# Reading a nanobody interface on acetolactate synthase

The target, acetolactate synthase from Rhodobacterales (possibly a single domain): MVPVPSGQHVELTEVLLDDTPGETWARFRFVAPQIARDGGDISYETAIADMDALCRGLILPYLEEYDLDPRRIVISLSDRDVPFGAADPDATQFFEAYRPNAADCIWEEF

The starting binder, a 121-residue nanobody: EVQLVESGGGLVQAGGSLRLSCAASGRTLSTLIFGWFRQAPGKERTFVARIYWAEGYTYYADSVKGRFTISRDNAKNTVYLQMNSLKPEDTAIYYCAAVEAPLVSPDYAYWGQGTQVTVSS

Predicted complex (target, then binder):
């Protein structure tokens, strides 16, 4: 369980290094059951704040520890375990992207 | 393959309103995130608003929050941007864009051709 401002359950399930764009993106994939649109009690706005905190509090230290230097960070939260790249219409999934800047995550508006 | 066609742009006086439409075709929309972006002359394209097609969740840039509303009509496969209390600084080409939620990228994969909005003082 990873601490986030909302206190919801969040687990890191996968870290992928993706070189497809011609630069390295680090995809950090989490399961957060409480974001589910059916029965979940975490709003989209709250989940955005949690993802911002994950970027600064977990992901930047992770990148430093493993000496990784991606151009972009992509965070996904899913209410259930969905394989990367798979479409699951029943799953609730939220995504945010950031550019790492030494000690901060610069939000990439999309 | 998604095709996006914007409409509804035009000239409007400050304080006025416009409604932009983005008609989407070519595939099922349920896994897409749609965004509105705008680009003023000589400036970088900037985010305005986004909507998750399936869930209907929305998010707005601070500069438009409270004035603009993004929505969608499932039956018409159309995303809207209702722009109220328009200001001269809202003058720009407005673009509709879409991306696959499971393979999210800060660079939207599909883009319309844009529609000009001009707000006179």
């Amino acid at each position: 369980m990873v601490p986030v401002p909302s206190g919801q359950h969040v687990e890191l399930t996968e870290v992928l290094l993706d070189d497809t764009p011609g630069e390295t993106w680090a995809r950090f994939r989490f399961v957060a059951p409480q974001i589910a649109r059916d029965g979940g009690d975490i709003s989209y706005e709250t989940a955005i704040a949690d993802m911002d905190a994950l970027c600064r509090g977990l992901i930047l230290p992770y990148l430093e520890e493993y000496d990784l230097d991606p151009r972009r960070i992509v965070i996904s939260l899913s209410d259930r375990d969905v394989p990367f790249g798979a479409a699951d219409p029943d799953a609730t999934q939220f995504f945010e992207a950031y550019r790492p800047n030494a000690a901060d995550c610069i939000w990439e508006e999309f | 393959e998604v095709q996006l066609v914007e409409s509804g742009g035009g000239l409007v006086q400050a304080g006025g309103s416009l409604r932009l439409s983005c008609a989407a075709s070519g595939r099922t929309l349920s896994t897409l995130i749609f965004g509105w972006f705008r680009q003023a002359p000589g400036k970088e394209r900037t985010f305005v608003a986004r909507i998750y097609w399936a869930e209907g969740y929305t998010y707005y840039a601070d500069s438009v929050k409270g004035r603009f509303t993004i929505s969608r009509d499932n039956a018409k496969n159309t995303v809207y941007l209702q722009m109220n209390s328009l200001k001269p600084e809202d003058t720009a080409i407005y673009y509709c864009a879409a991306v696959e939620a499971p393979l999210v990228s800060p660079d939207y994969a599909y883009w319309g051709q844009g529609t000009q909005v001009t707000v006179s003082s």

The site spans target strands bearing aromatic and charged residues, including W25, R27, F94, F95 and E96, along with helical Y44 and I48 and the chain end at F110. Numbering runs sequentially along each chain, without an antibody scheme.

Every structure and binding change here comes from a computational model, and none is measured. Each round makes replacements in the template, the best design so far, and is compared with it.

## Round 1: R50N and E55H

Q: In CDR2, binder R50 forms a salt bridge with target E96 and hydrogen bonds to Y44 and the F110 backbone. Binder E55 pairs with target R37. Do R50N and E55H do anything to predicted binding?

A: Yes, they weaken it, and no reliable pose emerges. Losing charge pairs is a plausible cause, though the replacements cannot be judged separately.

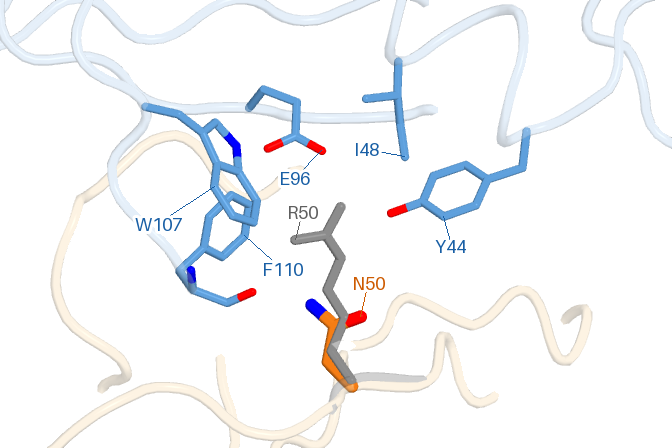
R50N overlaid on the earlier pose near target Y44, E96 and F110, with the old side chain gray, the new one orange and target residues blue. These views use one predicted model apiece and draw its polar contacts as dashes; the text counts only contacts that most of the models share.

## Round 2: R50Y and A101I

Q: Binder R50 bridges to target E96, while A101 in CDR3 grazes target F95. Is the R50Y, A101I variant predicted to bind more strongly than the template?

A: No, more weakly, with an uncertain placement. Tyrosine cannot supply arginine's charge, but the bulkier isoleucine may also contribute.

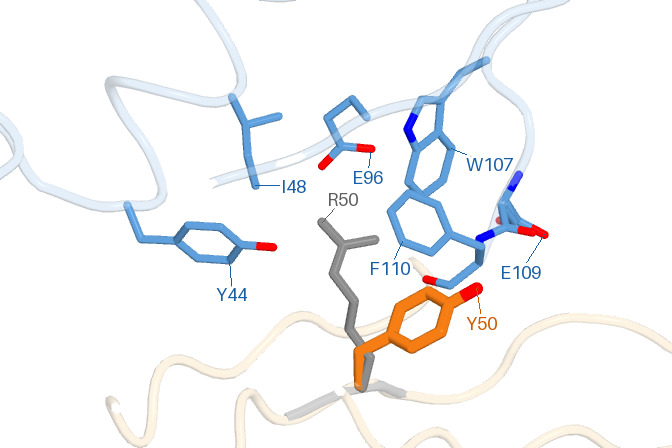
R50Y overlaid on the earlier pose near target Y44, E96 and F110.

## Round 3: R50T

Q: Binder R50 links target Y44, E96 and F110. If the binder carried R50T alone, would its predicted binding get stronger?

A: No, it would weaken, and the model settles on no dependable pose. Threonine is uncharged and probably too short to span those partners.

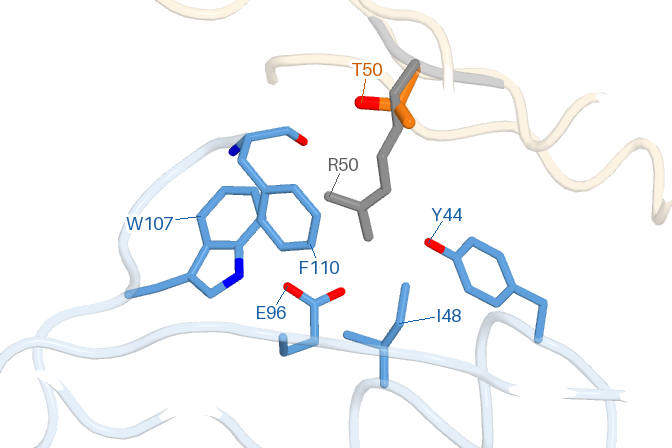
R50T overlaid on the earlier pose near target Y44, E96 and F110.

## Round 4: L103D and V104I

Q: In CDR3, binder L103 brushes target R27, F84 and G85. Binder V104 rests on target F95, with a backbone hydrogen bond to R27. With budget only for predicted improvements, does L103D with V104I qualify?

A: It qualifies: predicted binding goes up, and this becomes the template. D103 forms a salt bridge with target R29, hydrogen bonds to R27 and G85 through backbone atoms, and lies against F84 and F95. I104 keeps the R27 bond. An acid plausibly suits this arginine-rich patch, although neither replacement is tested alone.

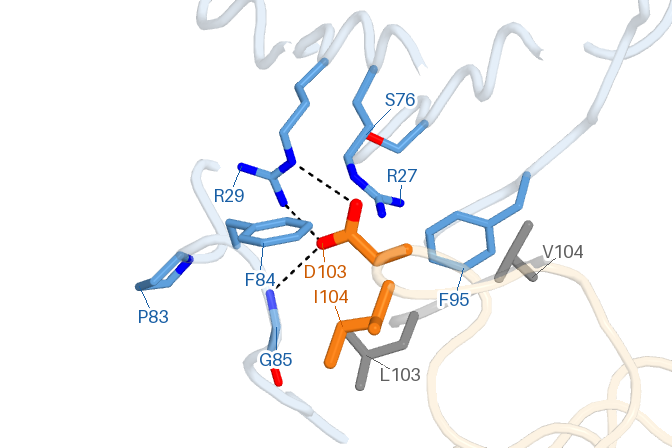
L103D and V104I beside target R27, R29, F84, G85 and F95.

## Round 5: Y108V

Q: Binder Y108 in CDR3 leans on target F110. Up, down or flat: predicted binding after Y108V?

A: Flat, so the template stays. V108 makes no lasting target contact, and binder R50 loses its hold on F110. Binder F37 gains contact with target E109 and F110, perhaps compensating.

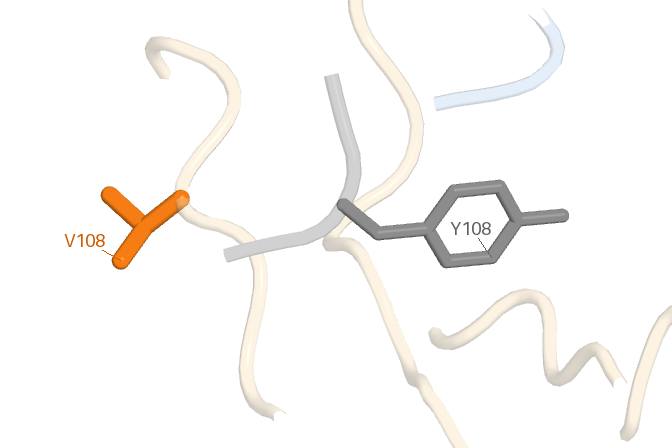
Y108V with the old binder overlaid on the new pose and no target residue near enough to draw.

## Round 6: R50Y

Q: In this template, binder R50 bonds to target Y44, E96 and F110 and also rests against F110. Does R50Y alone do anything to predicted binding?

A: Yes, it weakens it greatly, leaving no trustworthy pose. Tyrosine is therefore harmful without A101I. A large ring apparently cannot stand in for arginine's charge and hydrogen bonding.

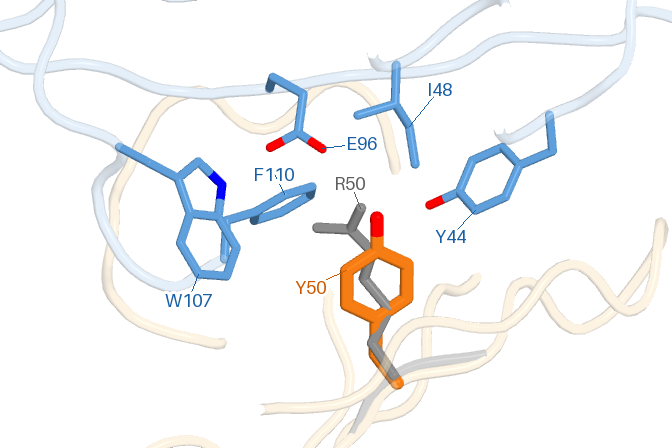
R50Y overlaid on the earlier pose near target Y44, E96 and F110.

## Round 7: I33T and P106D

Q: Binder I33 in CDR1 touches target F110, and P106 in CDR3 nestles among target W25, V74, A97 and F110. Is the I33T, P106D variant a stronger predicted binder than the template?

A: No, it is far weaker and cannot be placed reliably. Both replacements put polar groups against largely nonpolar surface, so either could be responsible.

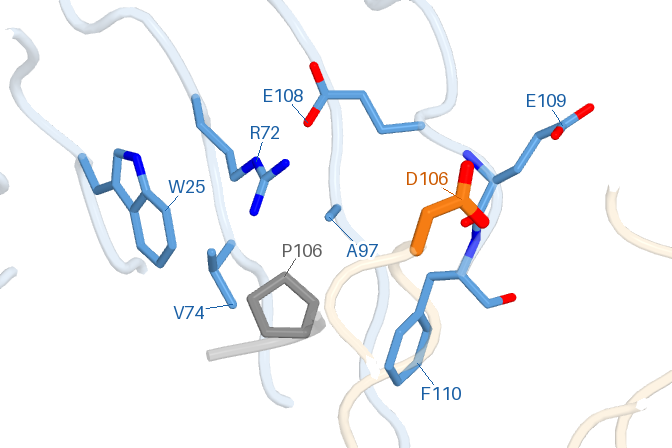
P106D overlaid on the earlier pose near target W25, V74, A97 and F110.

## Round 8: D107Y

Q: Binder D107 in CDR3 forms a salt bridge with target R72. If the binder carried D107Y, would predicted binding get stronger?

A: No, it would stay about the same, and D107 is kept. The tyrosine lies against target W25, so aromatic contact may offset the lost charge pair.

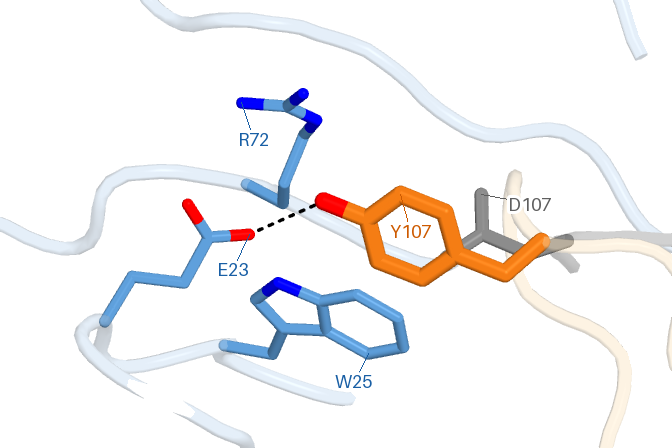
D107Y beside target E23, W25 and R72.

## Round 9: P102D

Q: Binder P102 in CDR3 sits against target F95 and F110. If only predicted gains are worth funding, does P102D qualify?

A: It does: predicted binding rises, and P102D joins the template. D102 only skims target A86, Q93 and F95, which does not explain the gain. Binder D103 gains a hydrogen bond to target S76, so removing proline may let the loop settle differently.

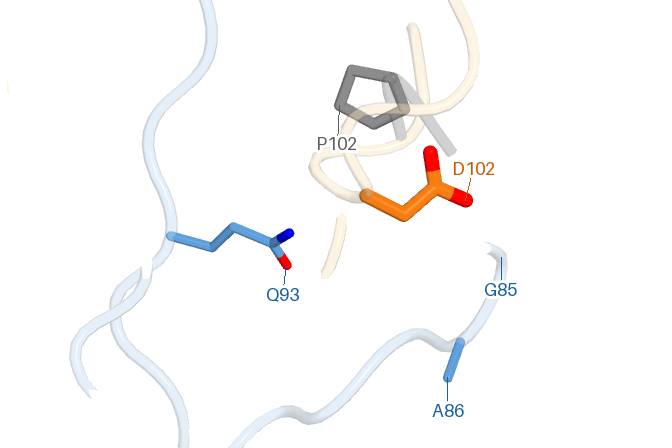
P102D near target G85, A86 and Q93, with the old binder overlaid on the new pose.

## Round 10: R50I

Q: Binder R50 still bonds to target Y44, E96 and the F110 backbone. Up, down or flat: predicted binding after R50I?

A: Far down, with no convincing pose. Isoleucine's side chain offers neither charge nor hydrogen bonds. Every substitute tried here lacks the positive charge, which suggests that pairing with E96 helps anchor the binder.

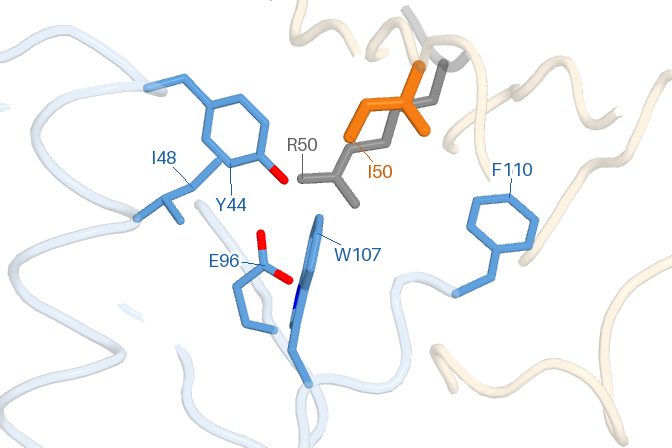
R50I beside target Y44, E96 and F110.

## Round 11: E100Q

Q: Binder E100 in CDR3 makes only glancing contact with target F95. Does E100Q do anything to predicted binding?

A: Yes, it weakens it. Q100 grazes target A87, while binder D103 and I104 lose packing against target S76 and F84, respectively. Other contacts form, so the cause is unclear, but the glutamate may help position the loop.

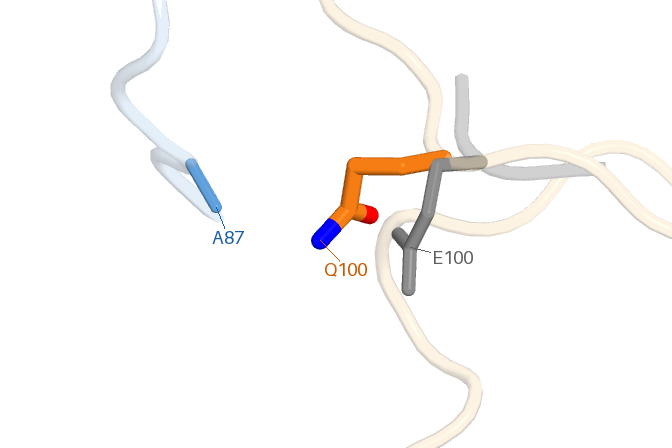
E100Q beside target A87.

## Round 12: Y108S

Q: Binder Y108 lies against target F110. Is the Y108S variant predicted to bind more strongly than the template?

A: Yes, far more strongly, and it becomes the template. S108 hardly reaches target W25, but the pose shifts. Binder I33 and A97 now meet target F110, and binder Y52 bonds to the target F95 backbone, while binder D103 gives up its R29 salt bridge.

The benefit probably comes from this reseating. Valine also removed the ring, on an earlier template, without a gain, so serine's smaller size, its polarity or the intervening P102D may matter.

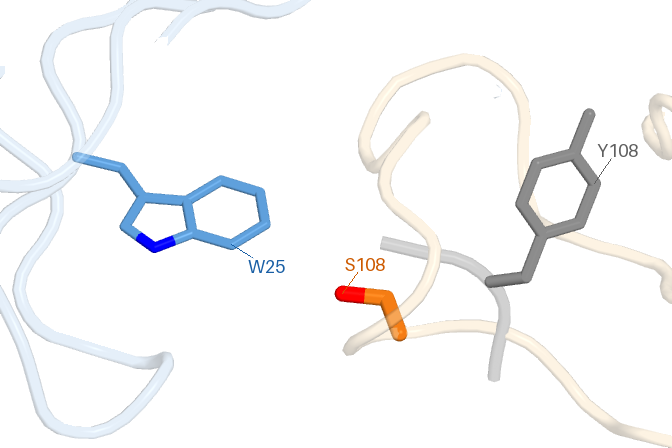
Y108S near target W25, with the old binder overlaid on the new pose.

## Round 13: S105R and D107E

Q: In CDR3, binder S105 lightly touches target W25, R72, E108 and F110. Binder D107 pairs with target R72 and R99, close to the like-charged E108. With S105R and D107E, would predicted binding get stronger?

A: No, it would weaken greatly. R105 pairs with target E23 but crowds the positive R72, and E107 keeps only the R72 bridge. Binder R50 and D102 lose bonds to target F110 and R29, respectively. Repulsion and loop displacement could both contribute, and neither replacement is isolated.

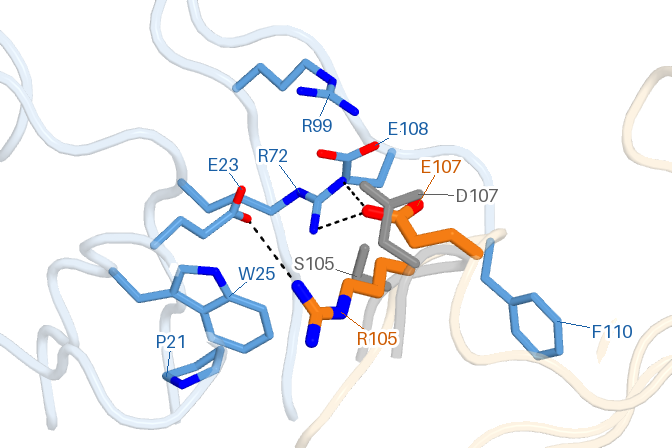
S105R and D107E beside target E23, W25, R72, R99 and E108.

## Round 14: G35A and Y59I

Q: Binder G35 in CDR1 just reaches target F110, and Y59 in CDR2 covers target I48 and W107. On a budget reserved for predicted improvements, does G35A with Y59I qualify?

A: It doesn't: predicted binding drops sharply. A35 presses on F110, and I59 touches target Y44, I48 and W107, so lost partners do not explain it. The added methyl may crowd F110, or isoleucine may fit less well than a flat ring.

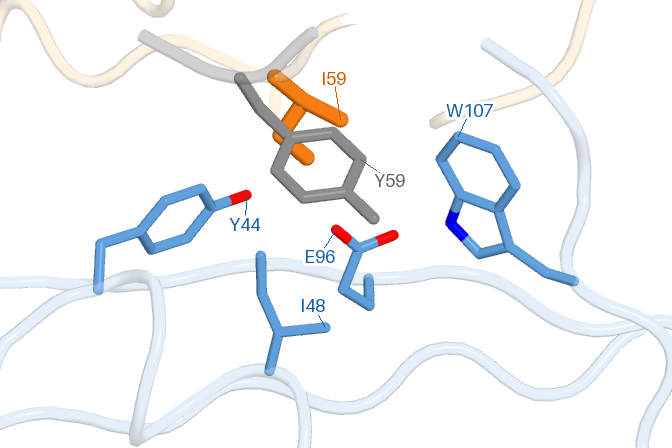
Y59I beside target Y44, I48 and W107.

## Round 15: Y52L and Y57R

Q: In CDR2, binder Y52 rests on target Y44 and hydrogen bonds to the F95 backbone. Binder Y57 lies against target Y44 and F94. Up, down or flat: predicted binding after Y52L with Y57R?

A: Down. Both new residues touch Y44 and F94, and R57 bonds to the target I35 backbone. However, the F95 bond disappears, as does the bridge from binder D102 to target R29. Those losses may outweigh the gains, though the replacements' shares are unknown.

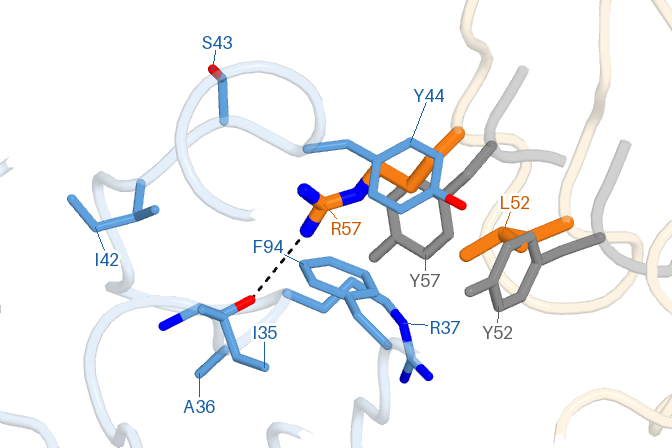
Y52L and Y57R beside target I35, Y44 and F94.

## Round 16: I104L

Q: Binder I104 in CDR3 fits against target F95, E96 and F110. Does I104L do anything to predicted binding?

A: Yes, it weakens it greatly. Leucine touches the same residues, and binder P106 loses contact with target E109, which hardly explains so large a drop. Shape may matter: isoleucine and the original valine branch next to the backbone, whereas leucine branches farther out.

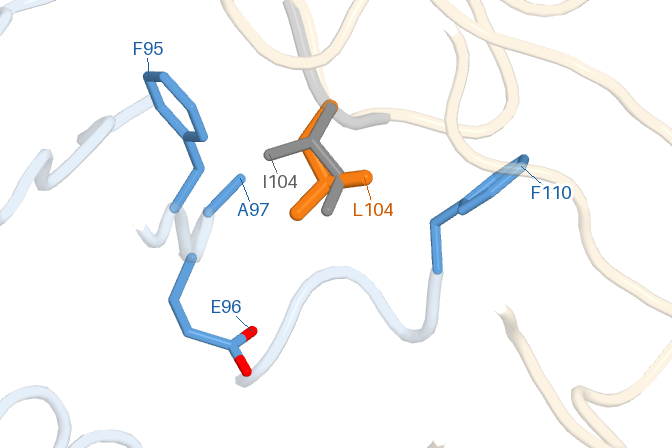
I104L beside target F95, E96 and F110.

## Round 17: Y52F

Q: Binder Y52 touches target Y44 and hydrogen bonds to the F95 backbone. Is the Y52F variant a stronger predicted binder than the template?

A: No, far weaker. F52 still touches Y44, but the hydrogen bond is gone. Only a hydroxyl has been removed, so that bond is probably important. Leucine at this position lacked it too.

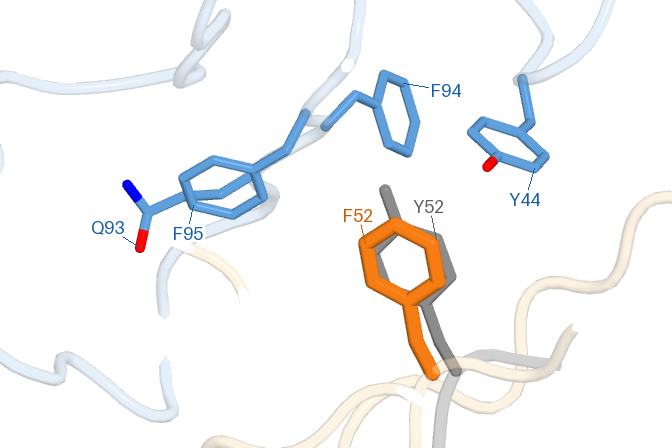
Y52F beside target Y44, F94 and F95.

## Round 18: Y57D

Q: Binder Y57 lies against target Y44 and F94. If the binder carried Y57D, would predicted binding get stronger?

A: No, it would fall steeply. D57 reaches the same rings, but a short, charged side chain likely covers them poorly and is costly to bury. Arginine's greater length may help explain the smaller loss in round 15, though Y52L complicates that comparison.

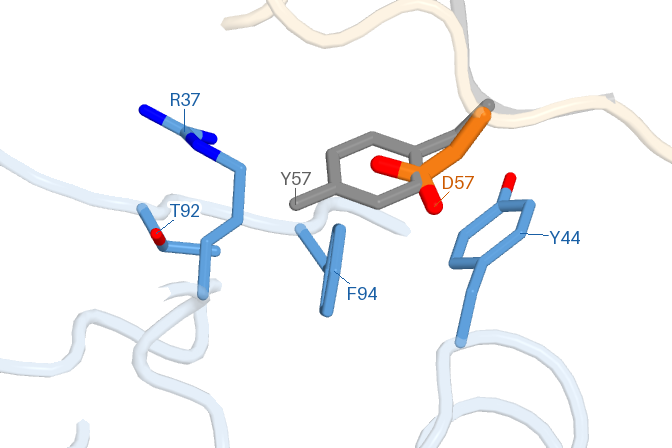
Y57D beside target R37, Y44 and F94.

## Round 19: D102K

Q: Binder D102 now forms a salt bridge with target R29, touches F84 and F95, and has a backbone hydrogen bond to R27. With budget only for predicted improvements, does D102K qualify?

A: It doesn't: predicted binding is flat, and D102 stays. K102 loses the bridge and brings like charge near R27, yet keeps the backbone bond and the packing. These retained contacts seem to matter more than charge.

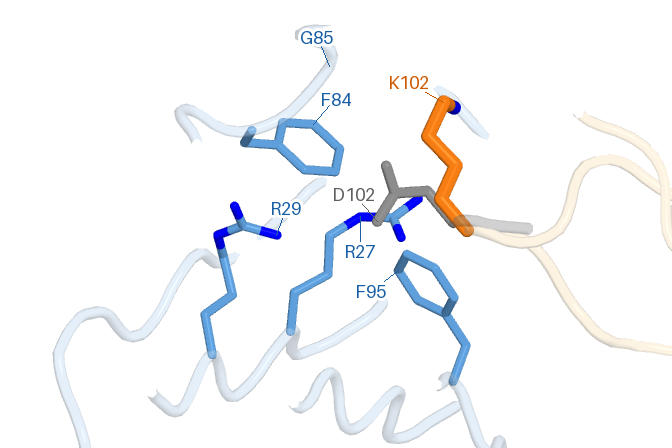
D102K beside target R27, R29, F84 and F95.

## What this target wants from a binder

The best design carries P102D, L103D, V104I and Y108S: EVQLVESGGGLVQAGGSLRLSCAASGRTLSTLIFGWFRQAPGKERTFVARIYWAEGYTYYADSVKGRFTISRDNAKNTVYLQMNSLKPEDTAIYYCAAVEADDISPDSAYWGQGTQVTVSS

Its modelled interface is confident, and its predicted binding is far better than that of the starting design.

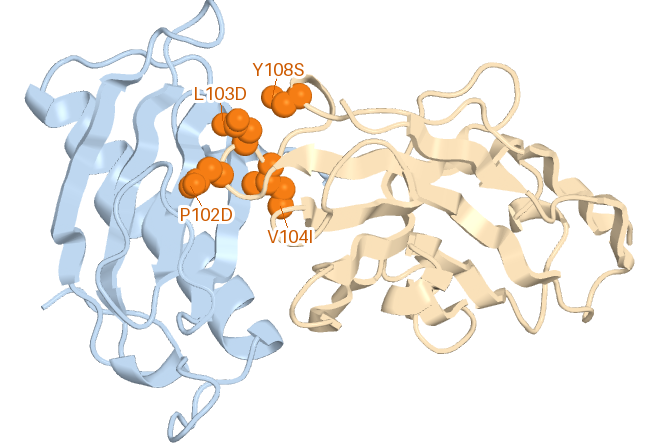
The final complex, with the target pale blue, the binder pale orange and side chains that differ from the start as orange spheres.

In CDR2, the predictions favor arginine at binder position 50 to link target Y44, E96 and F110. They favor tyrosine at 52, with its hydroxyl available to the target F95 backbone, and tyrosine at 57 against target Y44 and F94.

In CDR3, they favor isoleucine over leucine at 104, serine over tyrosine at 108 and glutamate over glutamine at 100. Position 102 does better with aspartate than proline, but also accepts lysine. D103, introduced together with I104, ends up paired with target R27 and resting on W25.

Target F110 is surrounded by largely nonpolar binder residues, including I33, A97, I104, P106 and framework F37 and F47. Keeping I33, G35, Y59, S105 and P106 is prudent, although the evidence comes only from paired replacements.

The predictions argue against uncharged substitutes for binder R50, removing the Y52 hydroxyl and putting aspartate at 57. They also show that a replacement can touch the same target residues and still fit much less well.